# Side-chain requirements of a minibinder against a Rid family hydrolase

This site on a Rid family hydrolase mixes small nonpolar side chains with acidic and basic ones, so a binder must cover hydrophobic surface while accommodating nearby charges. The starting design is a 68-residue minibinder that meets it with two helices. All structures and binding outcomes here are computed, and none is measured.

Target sequence: MTDITRIDPAELHPTSGYAHITVVEAGRTAHLAGQCPLDADEKLVGAGDLDAQIDQVVANALTALAAIGIGPERVVRSVVYVVGDRSEVLAGAWHRLAASPLAPALTTASTLLGVAALGYTGQLVEIDLTAALPG

Starting binder: MKRGGSGGSEEEREELEELEDELLEMEEAVVEQMAENEDDPEKIRELVREFQELHAIRRELRRERKAL

Structure prediction before any mutation:
């Protein structure tokens, strides 16, 4: 038995790659700050280009995880924020994340939300991750 | 391999897309190694640096493709 268990009750709808429930055994939990599409100098990467911003958020999330010695397979909860009010834009963002090197993080208990704005000017996407450190 | 006529930029765009896809596959392979090295934080940091190098190349190729 692994220390991270995914549960998808048969009574709930089938998912699109995420899990309804992620259960984590006792241990240390890492809470990442929301990862934004900024470079190391706090400048927006991909102004007006959601896909470029998604790619940068993926790179930043992987960098943050690596700083605490883990890869994306240790993520147990993901929240994805996308600026917009159209479901097809949100679905596109989800699909790009799910096809990226961060994909294992999206196989967990996940939430996908459209929002009116995010914290940095021009920011279109942000991802908030929680991870379980190995024992 | 390249053909004349109306296919110049479109062929170049397709070639860049193929290279971007190859780089993405390489990025994924590097990141998968992080799971295999959970007990070696220095190796994980090395792997993320390798990922970052590949990502930077793919980002530049995407920029070139979008400019065509």
């Amino acid at each position: 038995m692994t220390d991270i268990t995914r549960i998808d009750p048969a009574e709930l709808h089938p998912t699109s790659g995420y899990a309804h429930i992620t259960v984590v055994e006792a241990g240390r939990t890492a809470h990442l700050a929301g990862q934004c599409p900024l470079d190391a100098d706090e400048k927006l990467v991909g102004a007006g280009d959601l896909d470029a911003q998604i790619d940068q958020v993926v790179a930043n999330a992987l960098t943050a995880l690596a700083a605490i010695g883990i890869g994306p397979e240790r993520v147990v909860r993901s929240v994805v924020y996308v600026v917009g009010d159209r479901s097809e834009v949100l679905a596109g963002a989800w699909h790009r994340l799910a096809a990226s090197p961060l994909a294992p993080a999206l196989t967990t208990a996940s939430t996908l939300l459209g929002v009116a704005a995010l914290g940095y000017t021009g920011q279109l996407v942000e991802i908030d991750l929680t991870a379980a450190l190995p024992g | 391999m390249k053909r004349g006529g109306s296919g110049g930029s479109e062929e170049e765009r397709e070639e860049l897309e193929e290279l971007e896809d190859e780089l993405l596959e390489m990025e994924e392979a590097v990141v998968e190694q992080m799971a295999e090295n959970e007990d070696d934080p220095e190796k994980i940091r090395e792997l993320v640096r390798e990922f970052q190098e590949l990502h930077a190349i793919r980002r530049e190729l995407r920029r070139e493709r979008k400019a065509l």

Residues belong to the binder unless identified as the target's.

## 1. E28H+E38S+R58M+R59A

In the starting design, E28 rests on target P101, E38 and R58 form salt bridges with target R74 and D55 respectively, and R59 grazes target V45 and Q56. When these mutations enter the binder, predicted affinity falls sharply. No reliable pose emerges. Loss of the salt bridges is a plausible cause, although no mutation is isolated.

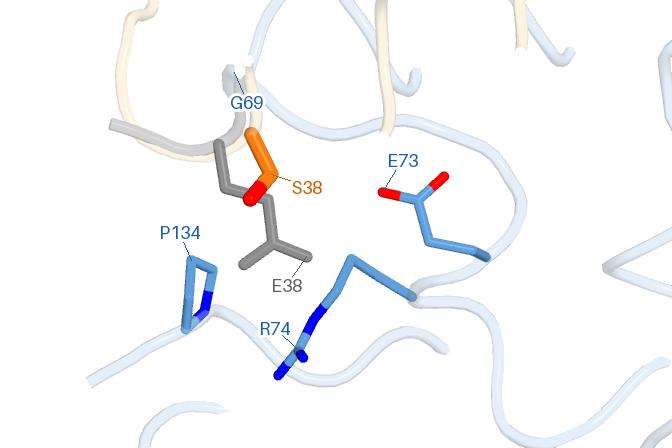
E38S is overlaid on the earlier pose near target E73 and R74, with the old side chain gray, the new one orange and target residues blue. Here and below, any dashes link polar atoms that lie close in one sampled model; the text counts only contacts that most of the models share.

## 2. M34F+Q52N+R59Y+R62E

M34 lies against target G71, Q52 hydrogen-bonds to target T63, R59 brushes target V45 and Q56, and R62 pairs with target D49. This mutant is predicted to be a much weaker binder than the current lead. Its placement is uncertain, but E62 may be repelled by target D49.

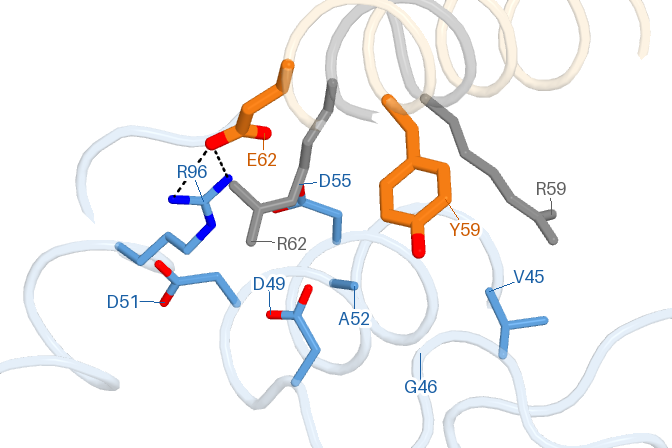
R62E and R59Y are shown with target V45, D49, A52 and D55.

## 3. E28Y+V31F+E38P+I44L

E28 touches target P101, V31 sits against target L62, P72 and P101, E38 pairs with target R74, and I44 covers target A66, G69 and I70. Under these mutations, modelled affinity goes down steeply. The new contacts are unresolved. The aromatic rings may crowd target P101, and proline cannot preserve the salt bridge.

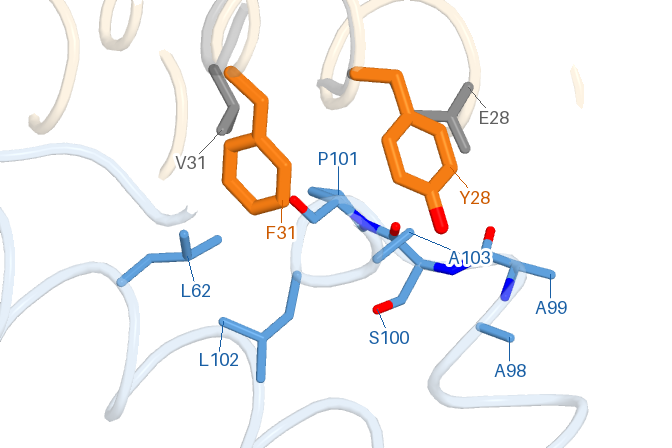
V31F and E28Y are overlaid on the earlier pose beside target L62, S100 and P101.

## 4. F51W+R62N

F51 fits against target A59, L62 and P101, while R62 bridges to target D49. The mutant's complex is predicted to be far looser than the current lead's, and it has no dependable geometry. The bulky indole may fit poorly, or the lost charge pair may matter.

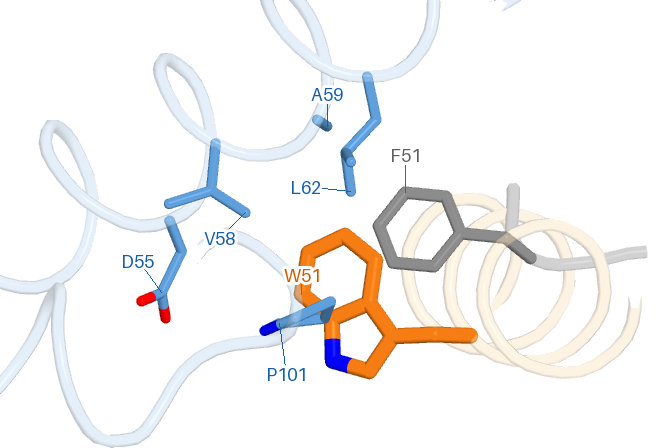
F51W is shown with target V58, A59, L62 and P101.

## 5. E53A+R62Y

E53 has no persistent target contact, and R62 pairs with target D49 but lies near the like charge of target R96. The prediction for E53A+R62Y is a better binder, which becomes the current lead.

Y62 hydrogen-bonds to target D49 and lies against target D49 and A52. Tyrosine probably suits this mixed-charge patch because it engages the acid without repelling the arginine. A53 makes no lasting contact, although an indirect contribution remains possible.

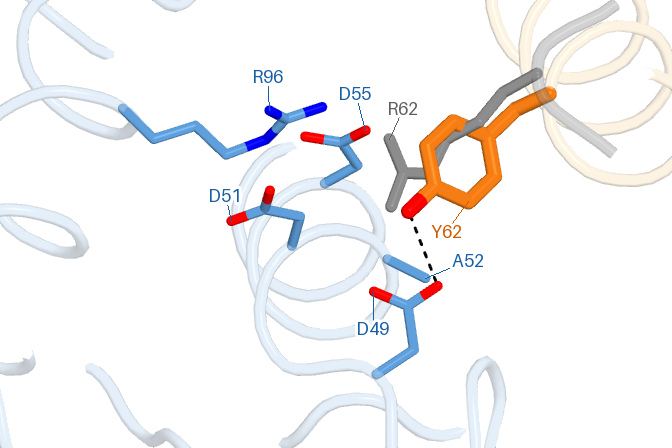
R62Y is shown with target D49, A52 and R96.

## 6. E28D+Y62E

E28 contacts target P101, and Y62 engages target D49 and A52. The computed consequence of these mutations is that binding worsens greatly. No pose is trustworthy, but trading the ring for a carboxylate beside target D49 is a likely liability.

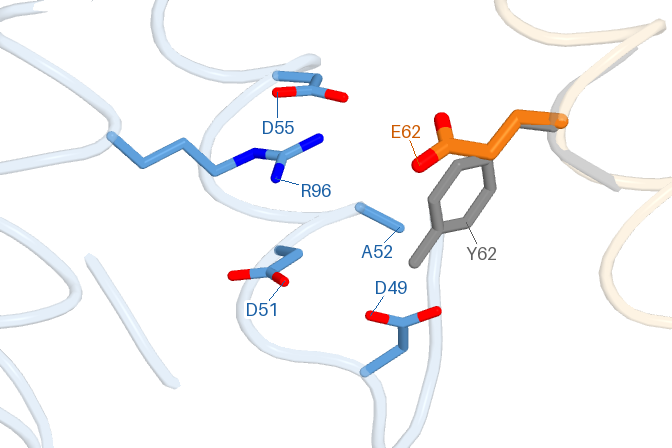
Y62E is overlaid on the earlier pose near target D49, D51 and A52.

## 7. A35V+F51L

A35 touches target E73, and F51 spans target A59, L62 and P101. With both mutations in the binder, expected affinity falls steeply. The binder cannot be placed reliably. Leucine may cover the nonpolar patch less fully than a ring, and β-branched valine may weaken the first helix.

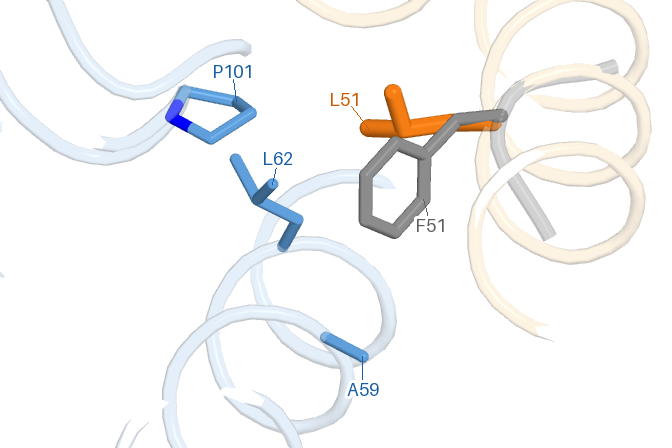
F51L is overlaid on the earlier pose against target A59, L62 and P101.

## 8. A35V+I44A+Q52D+Y62F

A35 meets target E73, I44 covers target A66, G69 and I70, and Q52 and Y62 hydrogen-bond to target T63 and D49 respectively. As a variant of the current lead, this mutant is modelled as a far weaker binder. Its interface is undefined, and both reduced packing and lost hydrogen bonding could contribute.

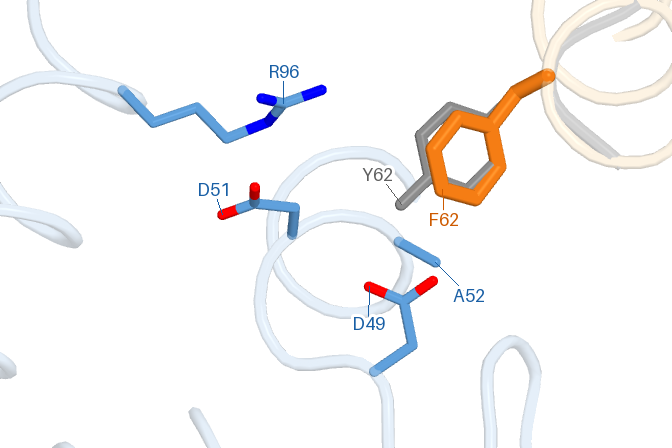
Y62F is overlaid on the earlier pose beside target D49 and A52.

## 9. F51Y+Y62R

F51 lies on target A59, L62 and P101, and Y62 contacts target D49 and A52. Under this pair, predicted affinity goes down sharply, and no credible arrangement is found. Restoring arginine may revive repulsion from target R96, but its effect cannot be separated from that of F51Y.

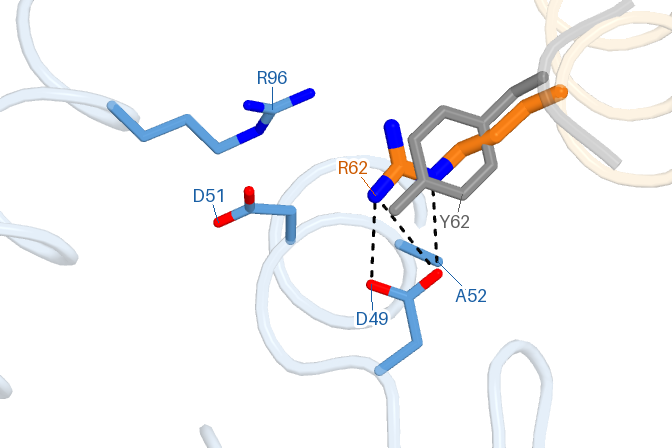
Y62R is shown with target D49, A52 and R96.

## 10. Y62F+K66E

Y62 hydrogen-bonds to target D49, which K66 only skims. The resulting complex is expected to be much looser than the current lead's. Its structure is uncertain, but both mutations plausibly disfavor contact with target D49, one removing a hydroxyl and the other bringing negative charge nearby.

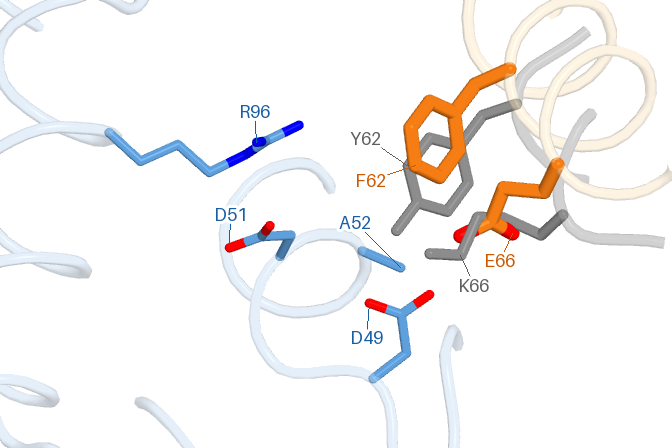
Y62F and K66E are shown with target D49, D51 and A52.

## 11. R59Y

In the current lead, R59 hydrogen-bonds to target Q56. The prediction for R59Y is a far worse binder, with no well-defined pose. This single mutation shows that the position is sensitive, perhaps because a rigid ring cannot reproduce arginine's flexible polar reach.

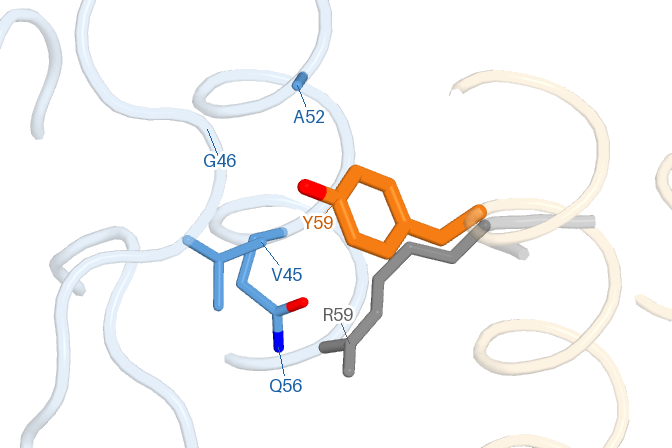
R59Y is shown with target V45, A52 and Q56.

## 12. P41S+F51Y

P41 lightly touches target G69, and F51 contacts target A59, L62 and P101. The modelled effect of this pair is that binding worsens greatly. The contacts cannot be assigned. Serine may loosen the start of the second helix, or the added tyrosine hydroxyl may fit poorly in this background.

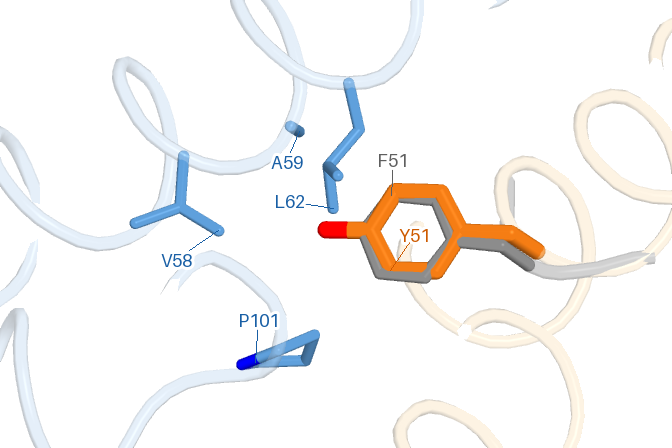
F51Y is shown with target A59, L62 and P101.

## 13. E27Y

E27 makes only glancing contact with target P101. When tyrosine replaces it, computed affinity falls sharply and no convincing pose remains. The marginal original contact does not explain so large an effect.

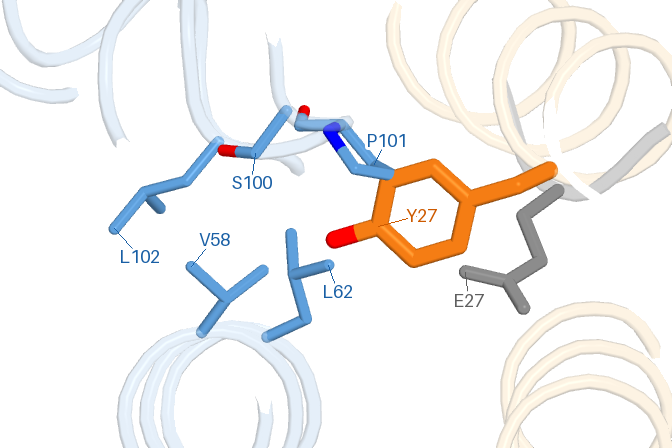
E27Y is overlaid on the earlier pose near target S100, P101 and L102.

## 14. E28I

E28 holds a charged side chain against the nonpolar ring of target P101. Under E28I, predicted affinity goes up, and the mutation joins E53A+R62Y in the current lead.

I28 contacts target S100 as well as P101. Elsewhere, V48 regains its original contact with target L62, while R59 loses its hydrogen bond to target Q56. A compact hydrophobic side chain probably matches this target loop better than a carboxylate does.

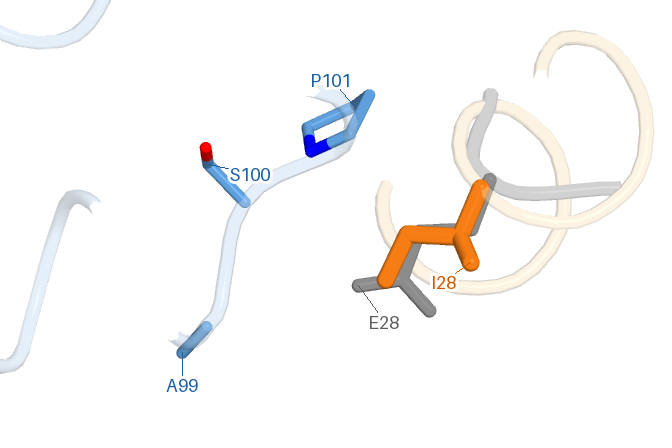
E28I is shown with target A99, S100 and P101.

## 15. D40S+F51Y+Q52L+H55F

D40, in the loop, has no regular target partner. F51 covers target A59, L62 and P101, Q52 hydrogen-bonds to target T63, and H55 rests on target D55 and A59. The mutant's complex is predicted to be tighter than the current lead's, and all four mutations are carried forward.

Y51 keeps the ring contacts and adds a hydrogen bond to the backbone of target A59, while F55 spreads across target D55, Q56 and A59. L52 only brushes target A59 and T63, and S40 still has no steady contact. R59 recovers its hydrogen bond to target Q56 but stops packing against target V45.

The added bonding and packing may outweigh the lost bond to target T63. Because F51Y also occurs in mutants 9 and 12, which fare poorly, any benefit from it appears to depend on the accompanying residues.

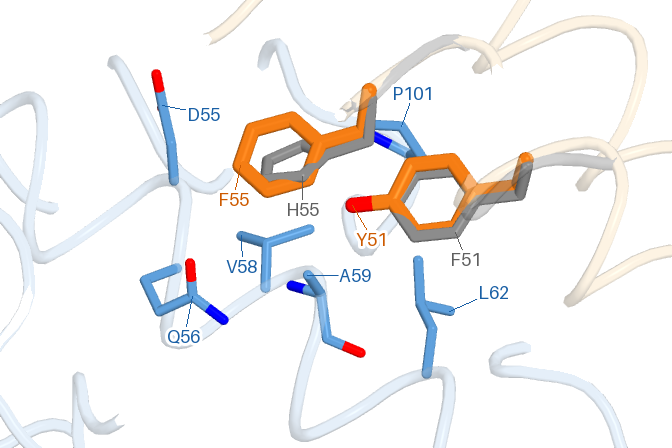
F51Y and H55F are shown with target D55, Q56, A59, L62 and P101.

## 16. L24F

L24 leans on target P101. As a variant of the current lead, L24F is a weaker predicted binder and is not retained. F24 reaches target S100 and P101, but I28 loses target S100 and Y62 loses target A52. The larger ring may gain its contact by shifting the binder away from others.

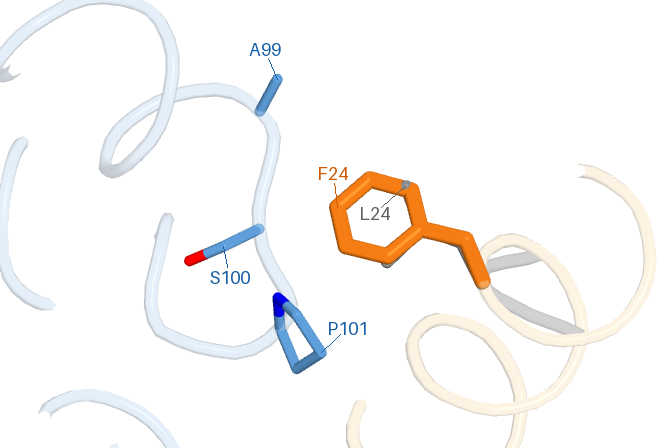
L24F is shown with target A99, S100 and P101.

## What the target favors

The best design is mutant 15, which carries E28I+D40S+F51Y+Q52L+E53A+H55F+R62Y. It is predicted to bind far better than the starting design, through a confidently modelled interface.

Final binder: MKRGGSGGSEEEREELEELEDELLEMEIAVVEQMAENEDSPEKIRELVREYLALFAIRRELYRERKAL

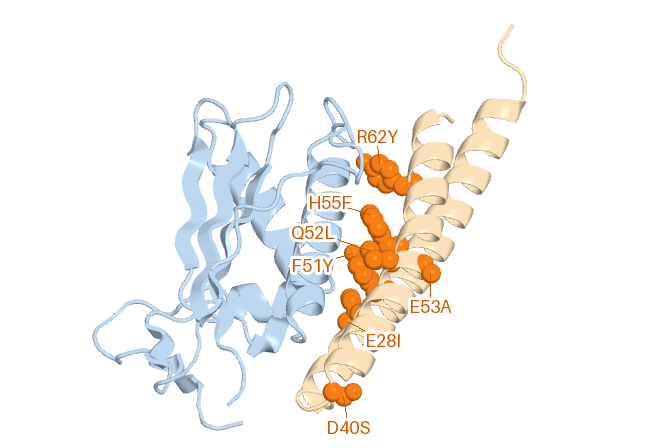
The final complex shows the target in pale blue and the binder in pale orange, with side chains that differ from the start as orange spheres.

The predictions favor a nonpolar center built from aliphatic side chains: L24, I28 and V31 around target P101, and I44 and V48 around target A66. M34 and A35 extend this surface to target G71 and E73. Aromatic Y51 and F55 cover target A59, although they are supported only in combination with S40 and L52.

Toward the edges, the predictions favor matched polar groups: E38 with target R74, R58 with target D55, and R59 with target Q56. Position 62 appears best served by tyrosine, a neutral hydrogen-bond donor for target D49.

The models disfavor the aromatic substitutions L24F, E27Y and R59Y, each tested alone. Combined mutations argue more tentatively against placing acids near target D49, removing the Y62 hydroxyl, breaking the E38 and R58 salt bridges, or using leucine or tryptophan at position 51.